Engineer: A phenylalanine third from the end of the target chain catches my eye: a large aromatic in a strand, close to polar and charged neighbors. The target is a cupin domain-containing protein from the Bacteroidota/Chlorobiota group, and the binder is a 94-residue helical miniprotein. Here are the sequences.

Target: MNTTISETKTPNLKVSKKGNTFKILEVTAETDALMPPHLSTNEAVVIVQEGDAVLEINGTTNHLTQNDVFVVPAATAHTLSIKSKFKAVVIMELDSQIEFVN

Starting binder: LTEAERRAIQQRRLAKAQVVYELLKRLKRETHDPAHAAYAKRLIGRHEELTAEVRRNGGPVDRDLQDLLMVGDFHMNTLIPAIEGALARDRAAQ

Backbone model:
Amino acid sequence: MNTTISETKTPNLKVSKKGNTFKILEVTAETDALMPPHLSTNEAVVIVQEGDAVLEINGTTNHLTQNDVFVVPAATAHTLSIKSKFKAVVIMELDSQIEFVN
Amino acid sequence: LTEAERRAIQQRRLAKAQVVYELLKRLKRETHDPAHAAYAKRLIGRHEELTAEVRRNGGPVDRDLQDLLMVGDFHMNTLIPAIEGALARDRAAQ
Repeated sequence: MNTTISETKTPNLKVSKKGNTFKILEVTAETDALMPPHLSTNEAVVIVQEGDAVLEINGTTNHLTQNDVFVVPAATAHTLSIKSKFKAVVIMELDSQIEFVN
Repeated sequence: LTEAERRAIQQRRLAKAQVVYELLKRLKRETHDPAHAAYAKRLIGRHEELTAEVRRNGGPVDRDLQDLLMVGDFHMNTLIPAIEGALARDRAAQ
């Protein structure tokens, strides 16, 4: 019997660049990856470079695809569900931090 | 962020990192799988390096260290259940 084990996958995150005011994070993920509820302490700009994802925030579903730009409000919990091989950059203030919400 | 809020975030991240560290030590000790043992040894070393860096700075006021902890915490969300699963499988095999 072939058993497929489904595991929740977390996207990969790295800090790729820093300026004097902003840092740029790179988010990459495989299909079906999930970022569970999380927030950034300060406002964040998401720019999708490849693929599709669904961002849920404040009861609203936002479909993001290549070239979309989305502004996540500060300290506001949201999820990100990856629908196809995904790459995005996230721009935020240097002191901004990401926290998972439990 | 206020200083109190930064400190609270750091404390939560260090607590999570310590839980992962204890699980990794347990996995290294109990596993019969060489791949799990090598994995545990590698991540234990990374944790000890990170902890030493935090202590050298007297706390995480360094922005680069704060970001390193943020990235580490981001990835630790999947490590706890994965290690617990590996430990459960090893116990069942004994």

Analyst: That is Phe100 of the target. Helices 1 and 3 of the binder supply most of the starting contacts. Every structure and outcome we discuss is computed; none is a laboratory measurement. A candidate replaces the best design so far only if it is predicted to bind better; otherwise its mutations are dropped.

Engineer: Start with helix 3. Could R63M plus D67A cost the binder some of its grip on the target?

Analyst: Yes, the predicted grip loosens greatly. Arg63 packs on the target's Leu94 and pairs with Asp95, while Asp67 forms salt bridges with Lys18 and Lys23 and hydrogen-bonds to Gln97. The model settles on no reliable placement for the variant. Both mutations remove charge, probably a poor trade here, but the pair can't say which matters more.

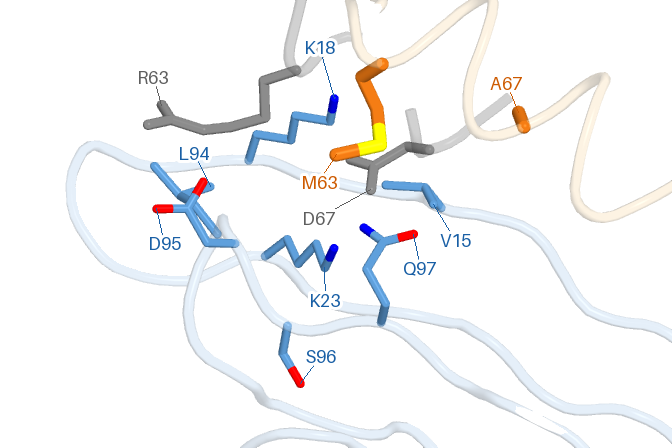
Close-up of R63M and D67A laid onto the earlier design's pose, with old side chains gray, new ones orange, and target residues Val15, Lys18, Lys23, Leu94, Asp95, Ser96 and Gln97 blue. These views use one predicted model apiece and draw its polar contacts as dashes; a bond that most other predictions lack is treated as absent in the text.

Engineer: Following M70I, also on helix 3, how does the binder compare with the best design so far?

Analyst: It is predicted to bind worse. Met70 packs on the target's Leu25, Gln97 and Ile98; the isoleucine version has no dependable pose. Both side chains are hydrophobic, so the likelier problem is shape: isoleucine is shorter and branched.

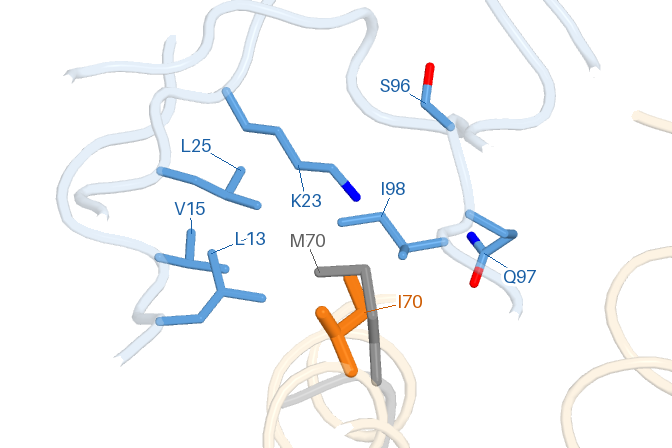
Close-up of M70I with target residues Leu13, Val15, Lys23, Leu25, Ser96, Gln97 and Ile98.

Engineer: Does D67E impair binding to the target?

Analyst: No; predicted binding is left about intact, so the mutation isn't carried forward. Glu67 keeps the salt bridge with Lys18 and packs on Val15, but gives up Asp67's contacts with Lys23 and Gln97. Elsewhere, the binder's Leu1 and Ile9 pick up contacts with Asp95 and Gln97, while Thr78 loses Thr10. Keeping the negative charge probably helps it hold even.

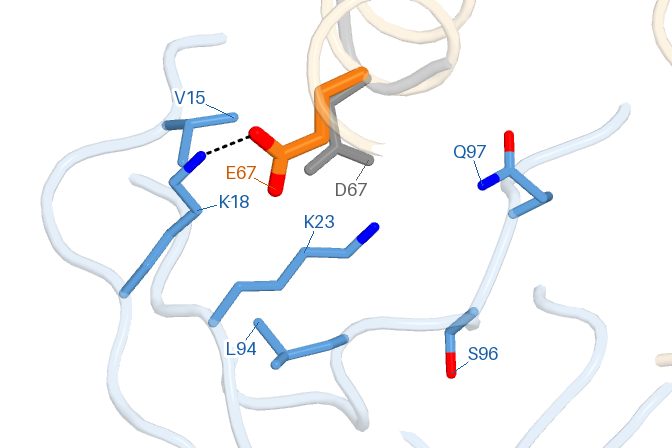
Close-up of D67E with target residues Val15, Lys18, Lys23, Leu94, Ser96 and Gln97.

Engineer: Should I prioritize R6K with P60Y, one on helix 1 and one in a loop?

Analyst: No, deprioritize the pair; predicted binding falls sharply. The contacts don't explain why. Arg6 only grazes the target's Asp95, Pro60 has no steady contact, and the variant's pose is unreliable. Lysine even keeps the positive charge at position 6. Neither mutation can be singled out.

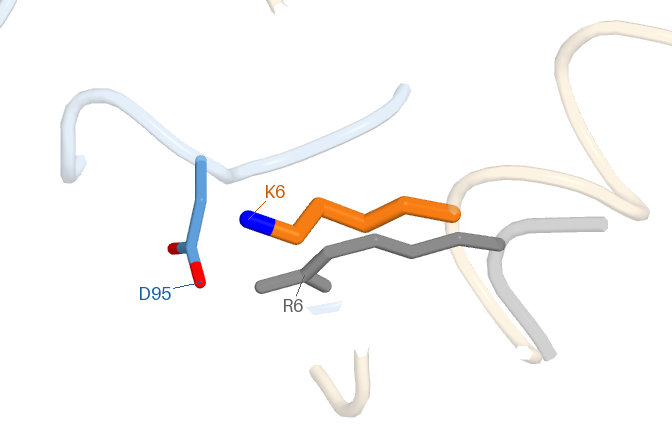
Close-up of R6K with target residue Asp95.

Engineer: Would D67A alone outcompete the best design so far?

Analyst: No, the prediction is that it would lose badly. Alanine can't replace Asp67's salt bridges with Lys18 and Lys23 or its hydrogen bond to Gln97, and no trustworthy pose emerges. This single change is enough to cause a large predicted loss, probably because two target lysines lose their acidic partner.

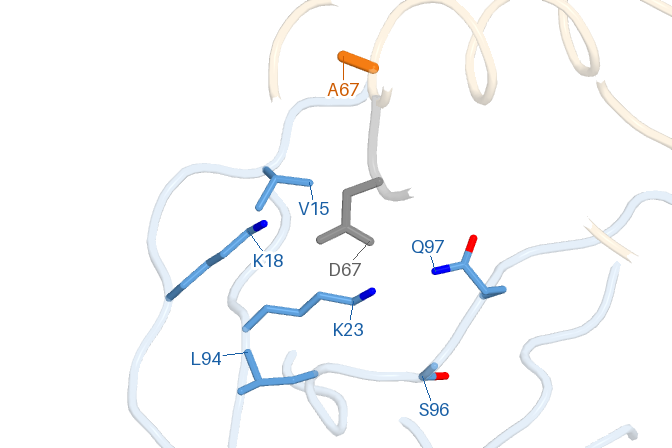
Close-up of D67A laid onto the earlier design's pose, with target residues Val15, Lys18, Lys23, Leu94, Ser96 and Gln97.

Engineer: Would a candidate with I9L on helix 1 and D64N on helix 3 be preferred?

Analyst: No; the two are predicted to bind about equally well, and the best design so far stays. Leu9 still packs on the target's Glu99 and adds Gln97. Asn64 swaps Asp64's salt bridge with Lys18 for a hydrogen bond to the same lysine. A polar side chain seems adequate at 64, at least alongside I9L.

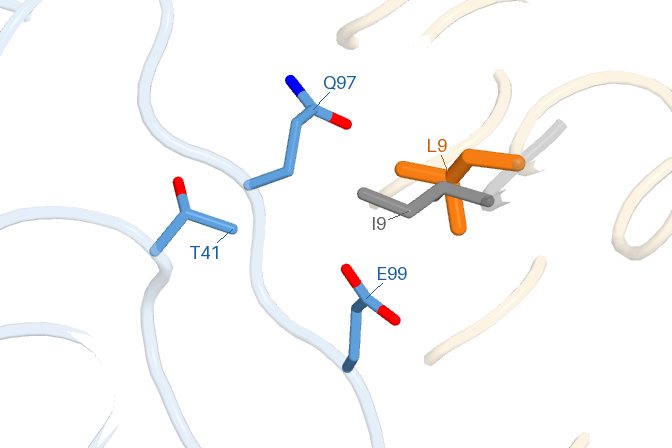
Close-up of I9L with target residues Thr41, Gln97 and Glu99.

Engineer: Could D67E combined with H75N cost the binder some grip?

Analyst: Yes, the grip is predicted to loosen. His75, on helix 3, hydrogen-bonds to the target's Asn12 and to the backbone of Leu13, and packs on Leu13. The double variant has no firm pose. D67E alone came out even, so suspicion falls on losing the larger, aromatic histidine, though H75N hasn't been tested by itself.

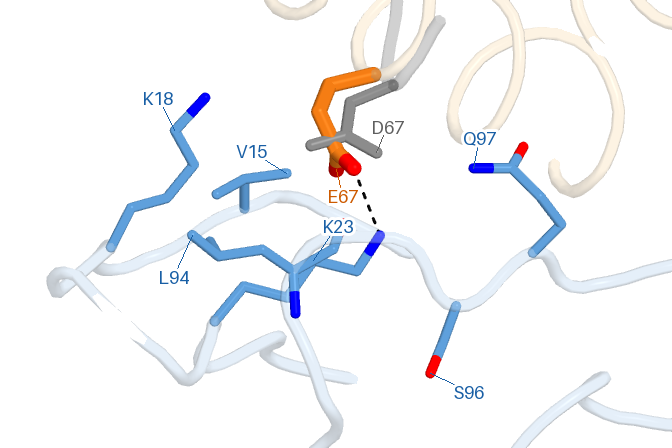
Close-up of D67E from the D67E and H75N candidate, with target residues Val15, Lys18, Lys23, Leu94, Ser96 and Gln97.

Engineer: Following D67Q, how does the binder compare with the best design so far?

Analyst: It is predicted to bind far worse. Glutamine is about the size of glutamate, which held even here, but it is neutral. The salt bridges Asp67 makes with Lys18 and Lys23 are therefore unavailable, and the modelled pose is uncertain. That points to charge, more than size, as the need at 67.

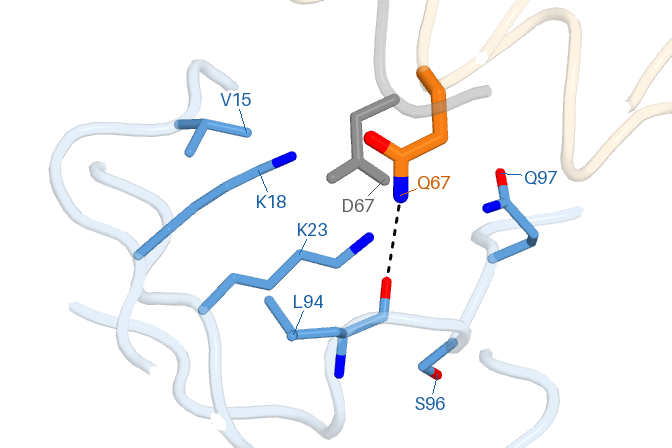
Close-up of D67Q with target residues Val15, Lys18, Lys23, Leu94, Ser96 and Gln97.

Engineer: Does Q66Y together with M70I impair binding?

Analyst: Yes, predicted binding is severely impaired. Gln66 packs on the target's Gln97, next to Met70's contacts with Leu25, Gln97 and Ile98. No convincing pose remains. M70I was already worse alone, so it probably contributes; how much Q66Y adds is unresolved.

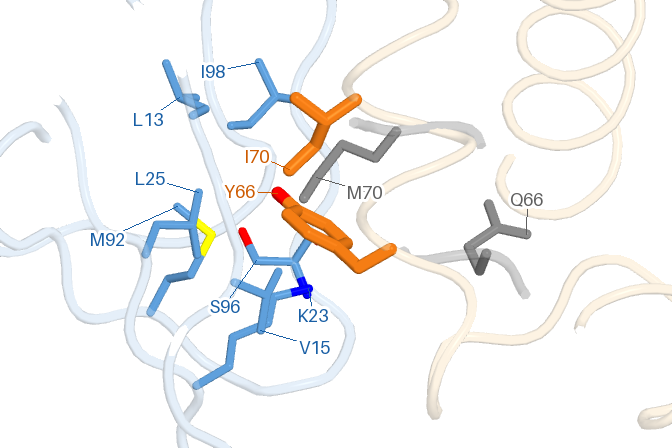
Close-up of M70I and Q66Y with target residues Leu13, Val15, Lys23, Leu25, Met92, Ser96 and Ile98.

Engineer: Should I prioritize R63V?

Analyst: No particular reason; predicted binding is about unchanged, and the mutation is not kept. Arg63 loses its packing on Leu94 and its salt bridge with Asp95, and Val63 makes only slight contact with Lys18 and Leu94. The arginine's visible contacts appear dispensable.

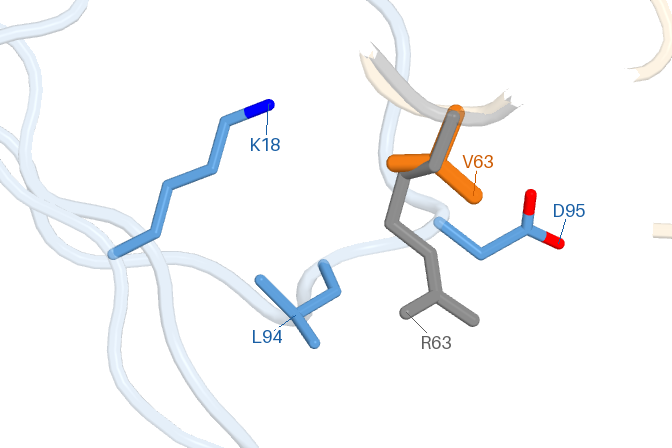
Close-up of R63V with target residues Lys18, Leu94 and Asp95.

Engineer: Would M70V with D73Y outcompete the best design so far?

Analyst: No, it would be expected to lose by a wide margin. Met70 packs on Leu25, Gln97 and Ile98, while Asp73 only brushes the target's Phe100. The variant has no reliable pose. Valine is smaller than methionine and may fill less space, but D73Y could share the blame.

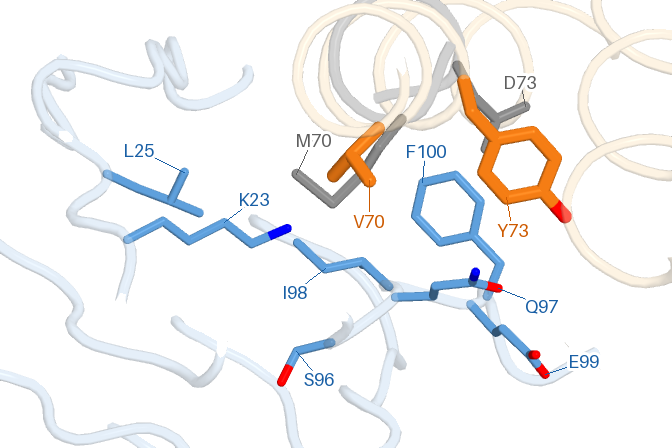
Close-up of M70V and D73Y with target residues Lys23, Leu25, Ser96, Gln97, Ile98, Glu99 and Phe100.

Engineer: Would L23R, on helix 1, be preferred over the best design so far?

Analyst: Yes, it is predicted to bind far better and becomes the best design so far. The contacts don't account for the size of the gain. Neither Leu23 nor Arg23 has a steady target contact. Pro81 gains packing on the target's Pro36, but Leu1, Ile9 and Thr78 lose contacts with Thr41, Glu99 and Thr10.

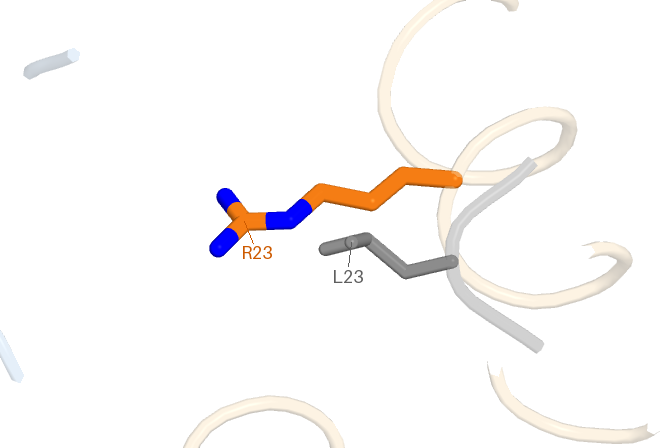
Close-up of L23R, with the old binder laid onto the new pose and no target residue close enough to be drawn.

Engineer: With Arg23 in place, could L1V plus M70F cost the binder some grip?

Analyst: Yes, a great deal of it, by prediction. In this background Leu1 packs on the target's Asp95, and Met70 on Gln97 and Ile98. The variant's placement is unresolved. Phenylalanine is bulkier and more rigid than methionine, which may not suit the site, but the two mutations aren't separated.

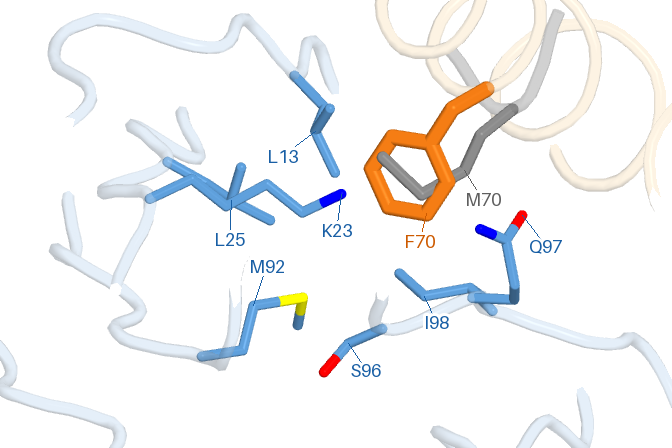
Close-up of M70F with target residues Leu13, Lys23, Leu25, Met92, Ser96, Gln97 and Ile98.

Engineer: Following R12E on helix 1 and Q66I on helix 3, how does the binder compare?

Analyst: It is predicted to bind far worse. Arg12 forms a salt bridge with the target's Glu99; glutamate there would bring like charge toward like, a probable penalty. Gln66 packs on Gln97, and isoleucine gives up its polarity. With no sound pose, their shares can't be divided.

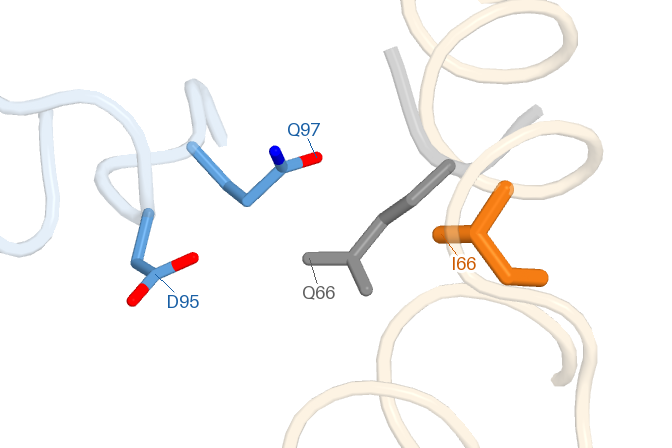
Close-up of Q66I laid onto the earlier design's pose, with target residues Asp95 and Gln97.

Engineer: Does H36I on helix 2 with F74W on helix 3 impair binding?

Analyst: Yes, computed binding is badly impaired. Phe74 packs on the target's Pro11, Leu13, Met35 and Phe100, whereas His36 has no steady contact. The variant lacks a credible pose. Tryptophan stays aromatic but is larger, so crowding is possible; H36I isn't ruled out as a cause.

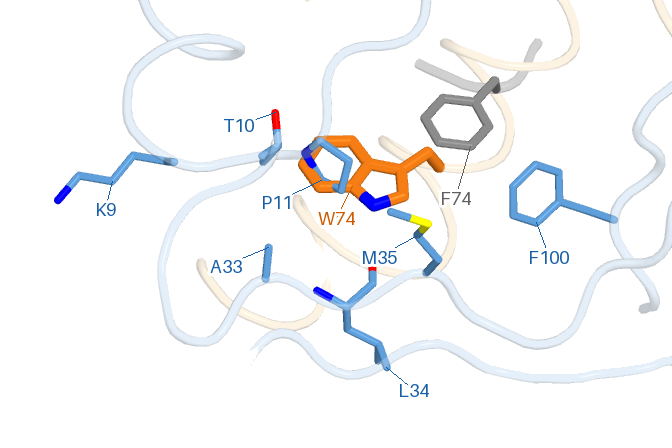
Close-up of F74W laid onto the earlier design's pose, with target residues Lys9, Thr10, Pro11, Ala33, Leu34, Met35 and Phe100.

Engineer: Should I prioritize F74L?

Analyst: No, deprioritize it; predicted binding falls steeply. Leu74 still packs on Leu13 and Phe100 but loses Pro11 and Met35. Nearby, Asp67 loses its hydrogen bond to Gln97 and His75 its contacts with Asn12. Thr78 gains Thr10 and Pro36, evidently not enough to compensate. The smaller, non-aromatic side chain probably fills this patch less well.

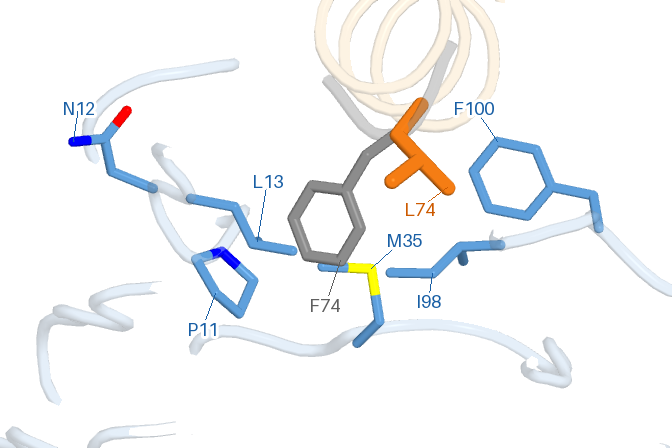
Close-up of F74L with target residues Pro11, Asn12, Leu13, Met35, Ile98 and Phe100.

Engineer: Would L79T, further along helix 3, outcompete the best design so far?

Analyst: Plausibly not; they look evenly matched in the predictions, and Leu79 stays. Leucine and threonine both make only marginal contact with the target's Thr10, so the change probably has little to disturb.

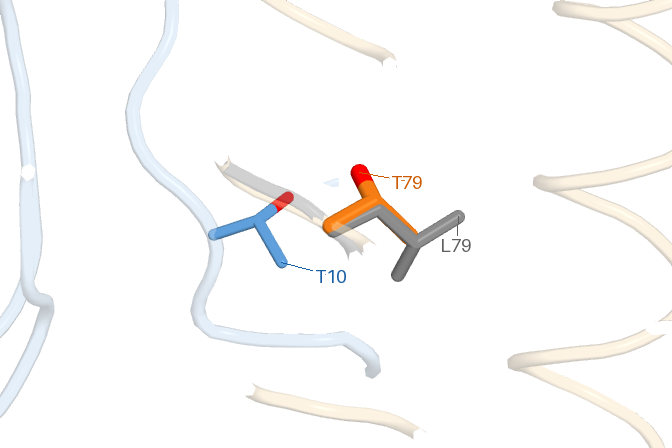
Close-up of L79T with target residue Thr10.

Engineer: Would D67N be preferred?

Analyst: No, the best design so far is predicted to bind far better. Asparagine nearly matches aspartate in size but carries no charge, so it can't form the salt bridges with Lys18 and Lys23. The model finds no stable answer for its pose. Loss of charge is again the likely reason.

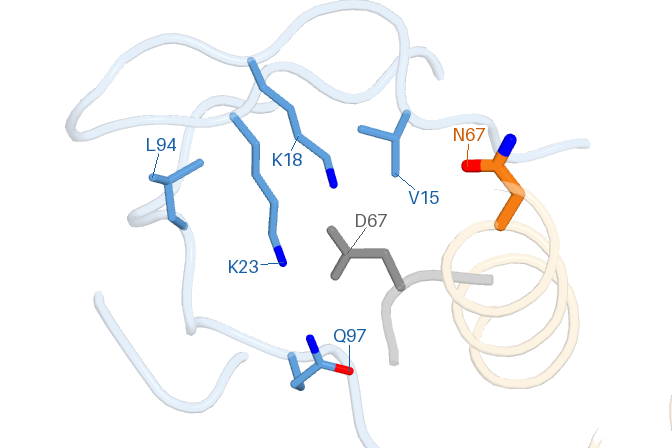
Close-up of D67N laid onto the earlier design's pose, with target residues Val15, Lys18, Lys23, Leu94 and Gln97.

Engineer: Could L68E with P81H, both on helix 3, cost the binder some grip?

Analyst: No, the grip is predicted to tighten, and this candidate becomes the best design so far. Pro81 packs on the target's Pro36; His81 reaches both Leu34 and Pro36. Gln66 also gains a hydrogen bond to Gln97. Residue 68 has no steady target contact before or after. The added packing may help, but the pair doesn't isolate P81H.

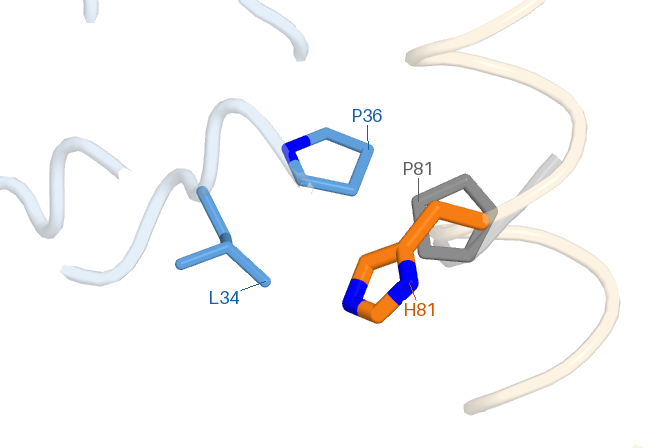
Close-up of P81H with target residues Leu34 and Pro36.

Engineer: Which design finishes best overall?

Analyst: The one carrying L23R, L68E and P81H, predicted to bind far better than the starting binder.

Final binder: LTEAERRAIQQRRLAKAQVVYERLKRLKRETHDPAHAAYAKRLIGRHEELTAEVRRNGGPVDRDLQDELMVGDFHMNTLIHAIEGALARDRAAQ

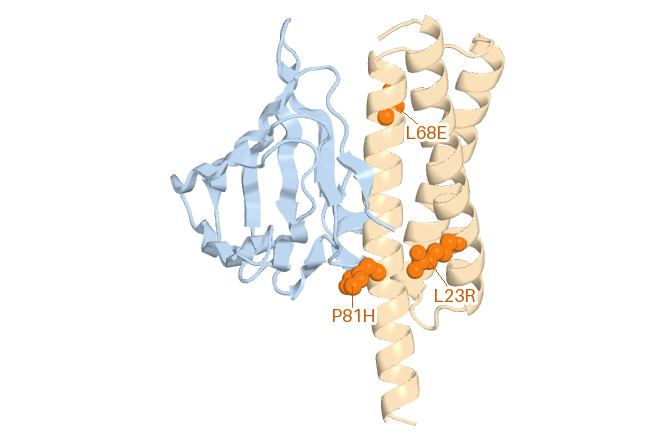
The whole final complex, with the target pale blue, the binder pale orange, and the side chains that differ from the start shown as orange spheres.

Engineer: So what does this target want from a binder?

Analyst: The predictions favor an acid at binder position 67, facing the target's Lys18 and Lys23. Aspartate is the safe choice and glutamate held even in the starting background, but alanine, glutamine and asparagine all fell far behind.

At 74 they favor phenylalanine against Pro11, Leu13, Met35 and Phe100. Leucine fails alone; tryptophan fails only in a pair, so its case is less certain. At 70, keep methionine beside Gln97 and Ile98: isoleucine loses alone, while valine and phenylalanine lose in pairs. Keeping His75 near Asn12 and Leu13 also looks prudent, as does keeping Arg12 opposite Glu99, though both rest on paired mutations.

There is more freedom at 63 and 79, where single changes came out even, and probably at 9 and 64, which were changed together. Histidine at 81 is promising against Leu34 and Pro36, with its credit shared with L68E. Finally, don't ignore positions away from the interface: L23R brings a large predicted gain that its contacts can't explain. Above all, avoid neutralizing 67 or shrinking 74.